A helical protein surface that mixes charged, amide and aliphatic side chains poses a chemical problem: a binder has to cover nonpolar atoms without leaving polar groups cut off from both water and partners. Here that surface belongs to a transcriptional regulator from Bacteroidota, and the binder is a helical miniprotein of 91 residues. All structures and outcomes below are computed predictions, untested by experiment.

Target sequence: MKAVFIIFNQAITNKVEKALELAQIKGFSKWNEMVGAGSNEGEPHLGTHVWPSLNSGIFTVLEDEKVKTLLNLIEQINNIAEAQGIHAFVWNIETMV

Starting binder: QQQQQQQQQQEEEEEDELEIEFLIMLAQNISDNAAKADDEESRSDNITILQMVLEFAREEIEAAEEENEEQEEIVEVIEALEIQVYALIAQ

Co-folded model of the target and the binder:
């Protein structure tokens, strides 16, 4: 089993959730209104009048086949949209309850 | 109630069109990546995902139950991409 965490601009939530639907992923946790600062080249996402953008995060636990599909879809979305801030992190789960 | 139902129905139709447009853009990008793939695993993965996206797009169009020129143009694009799938598989 793999853990996947996806962080992205809140404005593109519908696209990320569509990727989950296409990959047949039904279970996930979502965080909204996440603040953060990106790379040296990006603007901070602080959700203020000056910096109005916020991030969202999605966490899900998947078997390897669905991880492969999900990561492909996220990469495709990054290629076609101005939402080049979608980042996915994947690691092994040693133990679950 | 009647006006609220009309507004809700209009909003649902607009959301469906944006969703289908997104699926088409996604399918076009995946098709391009499959054609450019240098290895068999990458090509095969992209073809599989392309087929999933196209099947989903057809289901969305059928669920909308609309028959107009815009929908016909979308169906033609889907058909062209499905033909592309056959070409990619034959390589």
């Amino acid at each position: 089993m793999k853990a996947v965490f996806i962080i992205f601009n809140q404005a593109i939530t519908n696209k990320v959730e569509k990727a989950l639907e296409l990959a047949q992923i039904k279970g996930f946790s979502k965080w909204n209104e996440m603040v953060g600062a990106g790379s040296n080249e990006g603007e901070p996402h602080l959700g203020t009048h000056v910096w109005p953008s916020l991030n969202s995060g999605i966490f899900t636990v998947l078997e390897d086949e669905k991880v492969k599909t999900l990561l492909n879809l996220i990469e495709q979305i990054n290629n076609i949209a101005e939402a080049q801030g979608i980042h996915a992190f994947v690691w092994n789960i040693e133990t679950m309850v | 109630q009647q006006q609220q139902q009309q507004q809700q129905q209009q909003e649902e139709e607009e959301e469906d069109e944006l969703e289908i447009e997104f699926l088409i853009m996604l399918a076009q990008n995946i098709s391009d990546n499959a054609a450019k793939a240098d290895d068999e695993e990458s090509r095969s993965d992209n073809i599989t995902i392309l087929q999933m996206v196209l099947e989903f797009a057809r289901e969305e169009i059928e669920a909308a139950e609309e028959e107009n020129e815009e929908q016909e143009e979308i169906v033609e694009v889907i058909e062209a991409l499905e033909i592309q799938v056959y070409a990619l598989i034959a390589q």

Each round edits the best design so far. Target residues are always identified as such, and all others belong to the binder.

## Round 1

What does F22D/N33L/N46Q do? On helix 1, F22 rests against target K15, K18, I77 and I80, and N33 hydrogen-bonds to target Q76. On helix 2, N46 hydrogen-bonds to target N72 and Q76.

Predicted binding is far weaker, and the starting design stays. No reliable complex emerges, so the new contacts are unknown. Putting a carboxylate in place of a well-packed ring is plausibly costly, but the altered hydrogen-bonding groups may matter too.

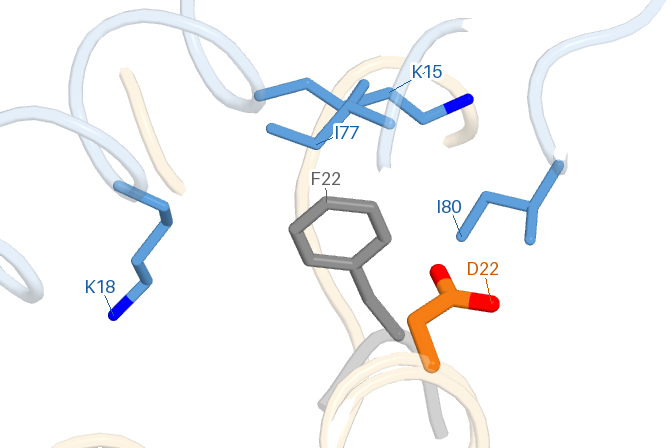
F22D is shown with the old side chain in gray, the new one in orange, and target K15, K18, I77 and I80 in blue. Dashes in these pictures mark polar contacts in a single prediction; the text follows the consensus of the predictions, so the two can differ.

## Round 2

How does E19P/L23W/L26F/F56W fare? E19 forms a salt bridge with target K18, L23 touches target K18 and L22, and L26 meets target Q76. From helix 2, F56 covers target K18, E21 and L22.

The calculation strongly disfavors the set, which is dropped without yielding a trustworthy pose. Proline lacks the backbone NH that a helix needs, and the larger rings may crowd the interface.

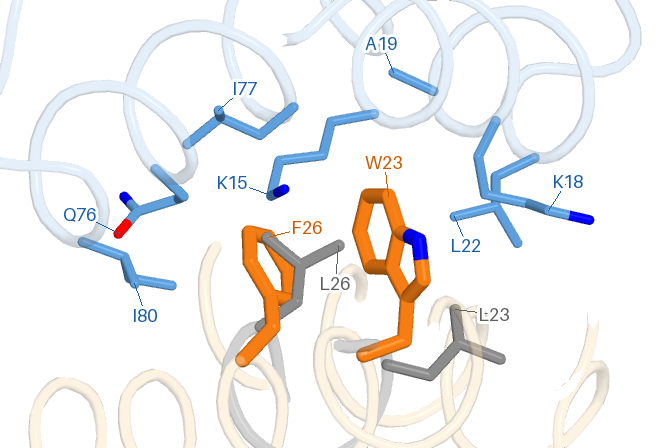
L26F and L23W appear with target K15, K18, A19, L22, Q76, I77 and I80.

## Round 3

What follows from N29A/I49T/V53I/E60T? N29 hydrogen-bonds to target Q76 and touches target I80. Along helix 2, I49 contacts target T69, N72 and L73, V53 meets target L22, and E60 lies near the like charge of target E21.

The result is inferior by the score and is set aside. A29 merely touches target Q76, T49 keeps only target L73, I53 still meets target L22, and T60 has no steady partner. The salt bridge from D45 to target K68 also goes. These losses may outweigh the relief of repulsion and some new packing elsewhere.

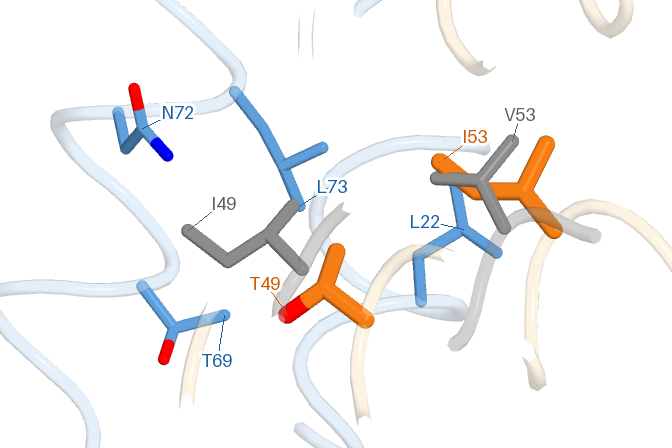
I49T and V53I are drawn with target L22, T69, N72 and L73.

## Round 4

What is the effect of N46H/M52E/V53I? N46 links target N72 and Q76 through hydrogen bonds, M52 grazes target L22 and T69, and V53 leans on target L22.

This is a poorer predicted binder, and it is not kept. Its placement is uncertain, but histidine may fail to reproduce the amide's bonding geometry, and glutamate may sit badly near a nonpolar side chain.

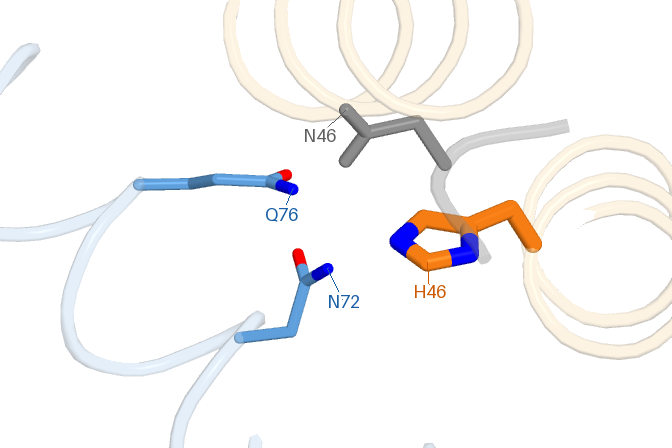
N46H is shown beside target N72 and Q76.

## Round 5

How does the design respond to F22I/N33D/D45E/I49R? F22 contacts target K15, K18, I77 and I80, and N33 bonds to target Q76. D45 pairs with target K68, while I49 lies against target T69, N72 and L73.

The combination is predicted to be severely damaging, so the starting design stands. There is no dependable structure to inspect. Loss of the broad ring and a long, charged arginine facing target L73 are both reasonable suspects.

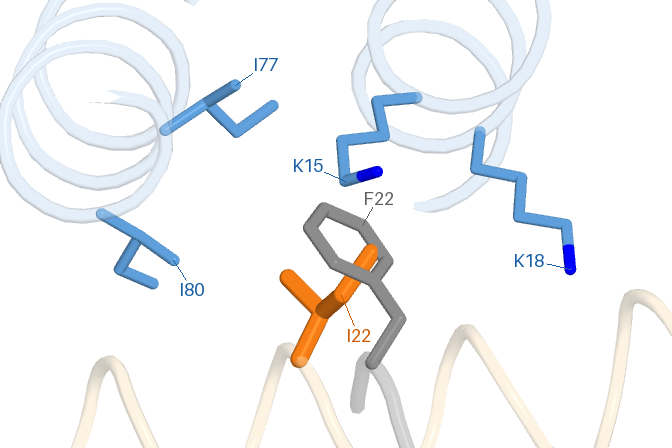
F22I appears among target K15, K18, I77 and I80.

## Round 6

What comes of D45L/M52L/F56M, all on helix 2? D45 forms a salt bridge with target K68, M52 brushes target L22 and T69, and F56 covers target K18, E21 and L22.

Predicted binding is stronger, and this becomes the best design so far. L45 gives up the salt bridge but still lies against target K68, L52 grazes target L22, and M56 keeps the ring's partners. Leucine may suit the lysine's hydrocarbon stem, and flexible methionine may settle more easily than phenylalanine, though no single edit can be credited.

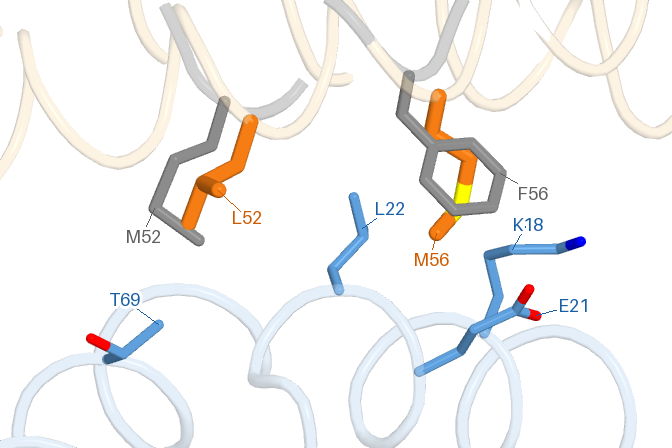
F56M and M52L are drawn with target K18, E21, L22 and T69.

## Round 7

Where does L23A/E41N/N46Y lead? In the updated design, L23 touches target K18, E41 on helix 2 forms a salt bridge with target K68, and N46 hydrogen-bonds to target N72.

The variant is far inferior by the score and is discarded, with no credible pose. Alanine offers less packing surface, asparagine cannot form the salt bridge, and tyrosine may be too large for the amide's place. Any of these could contribute.

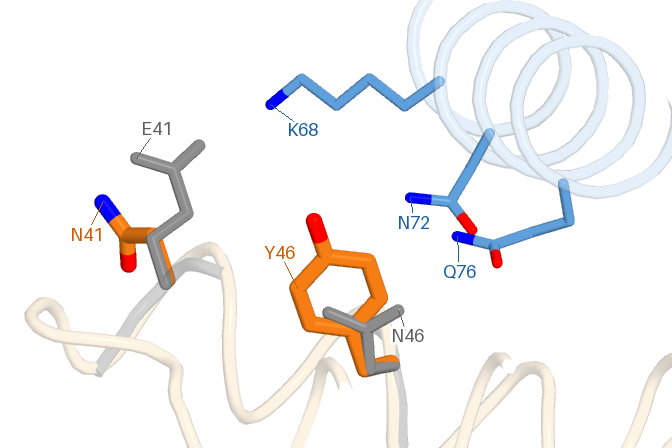
N46Y and E41N appear with target K68, N72 and Q76.

## Round 8

What does I30T do alone? I30, on helix 1, rests against target Q76.

The edit is predicted to be advantageous and is carried forward. T30 hydrogen-bonds to target Q76, with backbone as well as side-chain bonding. L26 gains contact with target L73, while N33 loses its bond to target Q76. Threonine keeps a branched shape but adds a hydroxyl, which probably suits the glutamine's amide better than hydrocarbon does.

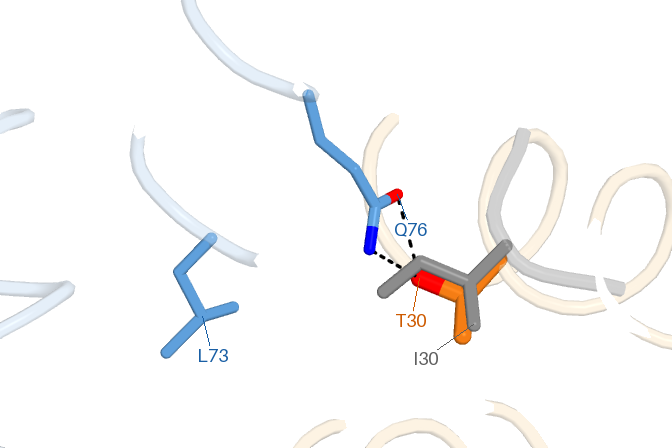
I30T is shown beside target L73 and Q76.

## Round 9

How does E19Q/F22L/L23K/L52E compare? E19 pairs with target K18, which L23 also touches. F22 contacts target K15, K18 and I77, and L52 skims target L22.

It is a much poorer predicted binder and is dropped. The complex cannot be modelled reliably, but removing an acid and adding a lysine near target K18 could turn attraction into repulsion, while leucine offers less surface than the ring.

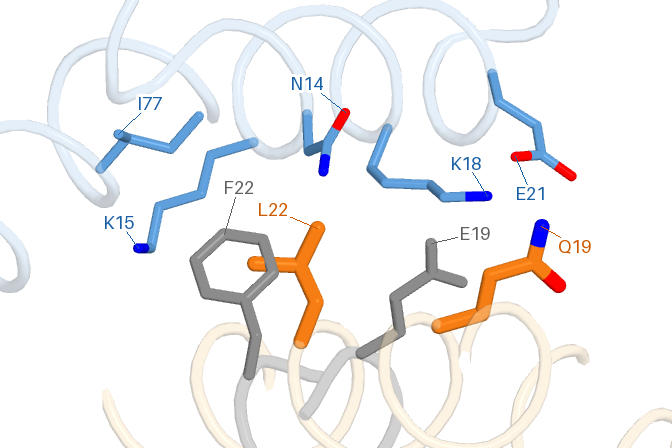
F22L and E19Q are drawn with target N14, K15, K18, E21 and I77.

## Round 10

What happens with T48K? T48, on helix 2, has no lasting contact with the target.

The edit is predicted to be tolerated, with essentially no change, and is not adopted. K48 does form a salt bridge with target E65. The attraction may only repay the cost of shedding water and restraining a flexible side chain.

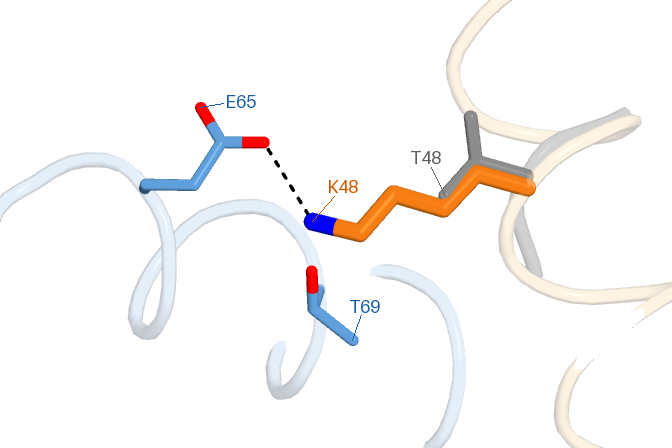
T48K appears with target E65 and T69.

## Round 11

What results from L26V/T30I/M56Y/E60Y? L26 contacts target L73, Q76 and I80, and T30 bonds to target Q76. M56 covers target K18, E21 and L22, while E60 pairs with target K18 close to target E21.

The set is heavily disfavored by the calculation and is not kept. The binder shifts, with V26 and I30 touching only target Q76 and Y60 making no steady contact. Y56 adds a hydrogen bond to target E21, which apparently cannot offset the packing and polar interactions lost.

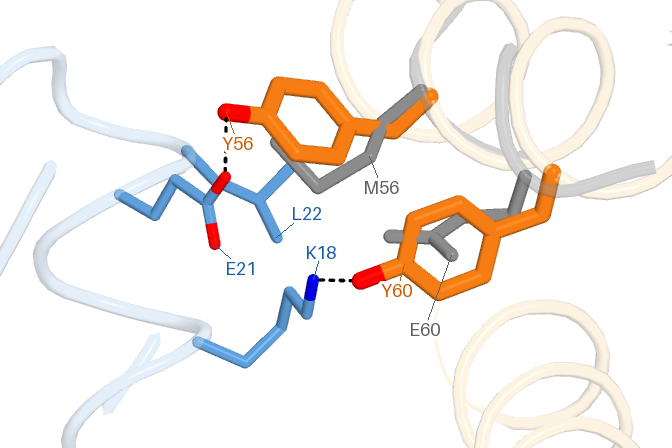
M56Y and E60Y are shown with target K18, E21 and L22.

## Round 12

What difference does N33S make? N33 now only brushes target Q76.

Predicted binding is weaker, so N33 stays. S33 gains a hydrogen bond to target Q76, but N29 and T30 lose theirs. These neighbors seem to compete for the same amide, so a new bond can come at a net cost.

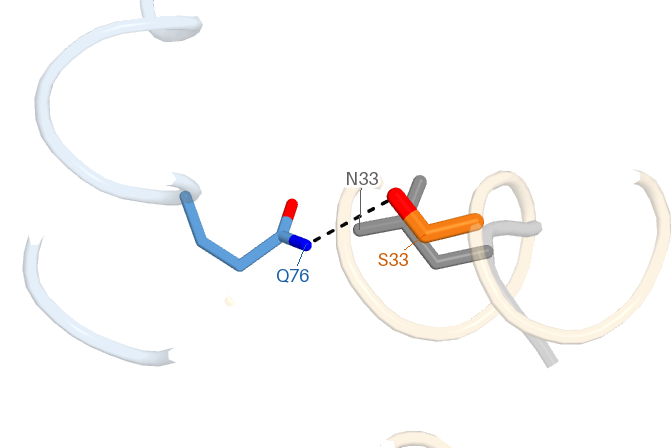
N33S is drawn beside target Q76.

## Round 13

How does N29K/T48K/I74N turn out? N29 bonds to target Q76 and touches target I80. Neither T48 nor I74, on helix 3, has a steady target partner.

The set is predicted to be damaging and is left behind. K29 touches target Q76 without bonding, K48 pairs with target E65, N74 makes no stable contact, and F22 loses touch with target K18. Since T48K alone is neutral, the cost probably lies in the lost amide at 29 or an effect of N74 on the binder's fold.

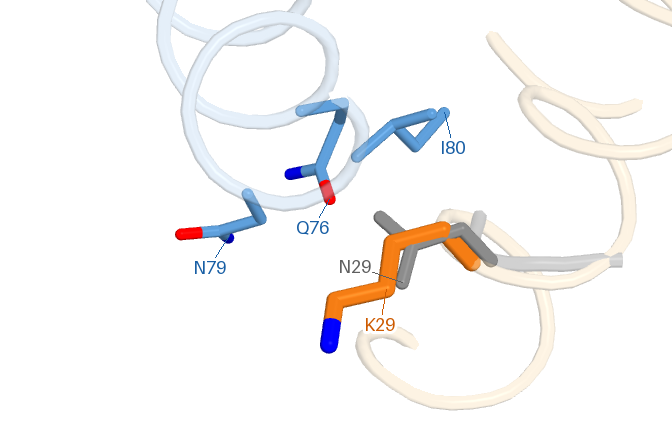
N29K appears with target Q76, N79 and I80.

## Round 14

What does Q4L/Q6P/N33S bring? Q4 and Q6, early in helix 1, make no persistent target contact, and N33 grazes target Q76.

The design is inferior by the score and is not adopted. L4 and P6 find no target partner, while S33 again bonds to target Q76 as T30 lets go. The echo of round 12 suggests the same cause, although proline could also disturb the helix.

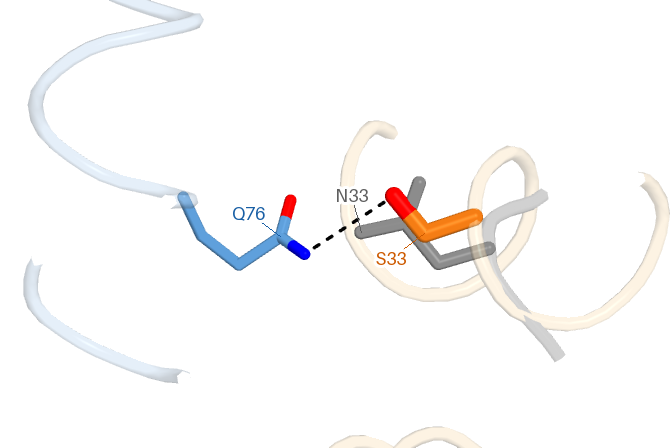
N33S is shown next to target Q76.

## Round 15

What is the outcome of F22L/L26I/L52H/V53A? F22 lies against target K15, K18 and I77, and L26 against target L73, Q76 and I80. V53 contacts target L22, which L52 just reaches.

Predicted binding is much weaker, and the edits are dropped. In a shifted pose, the binder's L22 keeps only target K15, I26 moves to target L22, and A53 scarcely reaches that residue. H52 hydrogen-bonds to target Q24 and the backbone of target L22, but these gains seem a poor exchange for the original nonpolar fit and the lost bond from N46 to target N72.

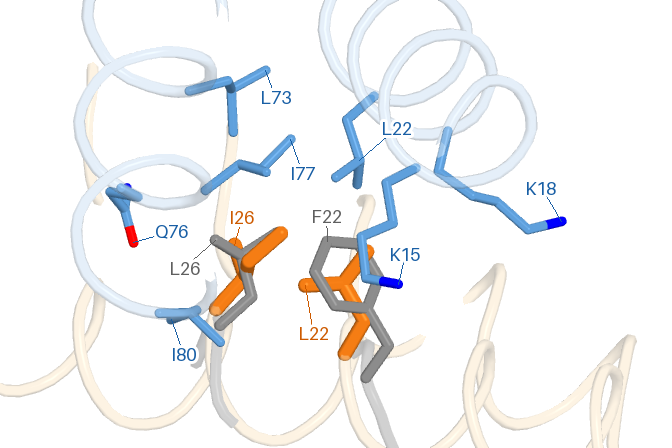
L26I and F22L are drawn with target K15, K18, L22, L73, Q76, I77 and I80.

## Round 16

How does N33S/T48K/I49T/A64I perform? N33 skims target Q76, and I49 contacts target T69, N72 and L73. T48 and the loop residue A64 have no steady target partners.

The calculation favors the combination, which becomes the best design so far. S33 bonds to target Q76, which T30 now only touches, and K48 pairs with target E65. T49 hydrogen-bonds to target N72 while still meeting target L73, L45 gains contact with target N72, and I64 makes no stable contact.

The new bond from T49 may help, but the contacts do not fully explain the gain. Alone, N33S is disfavored and T48K neutral, and I49T belongs to a disfavored set in round 3, where that bond is absent. Context appears to matter, and an indirect effect of A64I remains possible.

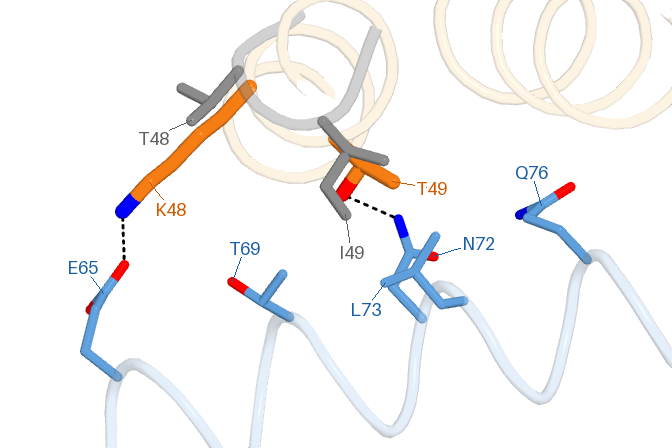
I49T and T48K appear with target E65, T69, N72, L73 and Q76.

## Round 17

What does F22E do by itself? F22 rests on target K15, K18 and I77.

The variant is a poorer predicted binder, so F22 is retained. E22 makes only glancing contact with target K15 and forms no salt bridge. Despite the nearby positive charges, this spot seems to reward covering the lysine stems and the isoleucine with a broad nonpolar group.

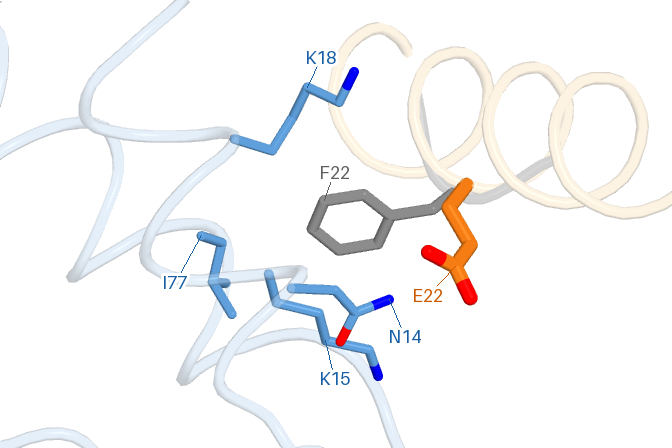
F22E is shown with target N14, K15, K18 and I77.

## The resulting design

The overall best comes from round 16 and is far superior to the start by the score, with a confidently predicted interface. It carries I30T/N33S/D45L/T48K/I49T/M52L/F56M/A64I.

Final binder: QQQQQQQQQQEEEEEDELEIEFLIMLAQNTSDSAAKADDEESRSLNIKTLQLVLEMAREEIEAIEEENEEQEEIVEVIEALEIQVYALIAQ

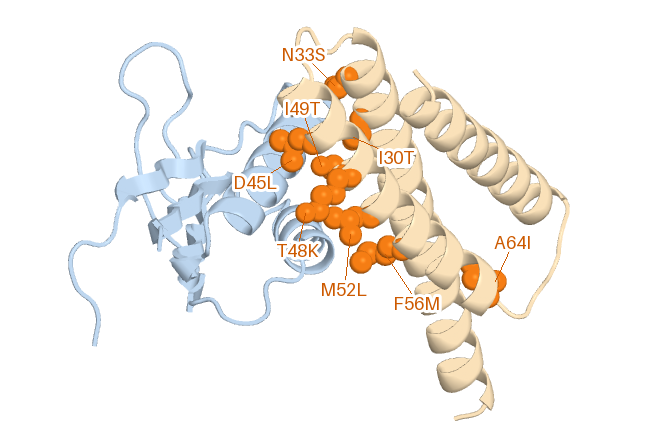
The whole final complex shows the target in pale blue and the binder in pale orange, with side chains that differ from the start as orange spheres.

## What the target wants

The predictions favor nonpolar packing from helices 1 and 2. An aromatic F22 covers target K15, K18 and I77, M25 and L26 meet target I80, and L23, V53 and M56 gather around target L22. Of these positions, only 22 is tested alone, and every variant lacking its ring is disfavored.

Opposite target N72 and Q76, the favored side chains are compact and polar: N29, T30, S33, N46 and T49, with nonpolar L45 alongside. Complementary charges flank them, with E19 and E60 at target K18, E41 at target K68, and K48 at target E65, although that last pair brings no predicted gain alone.

The calculations argue against an acid at 22 and, less directly, against sets that shrink or greatly enlarge the packing residues, replace N29 or N46, or put proline in helix 1. They also caution against adding a hydrogen bond to target Q76 without checking which existing bonds it displaces.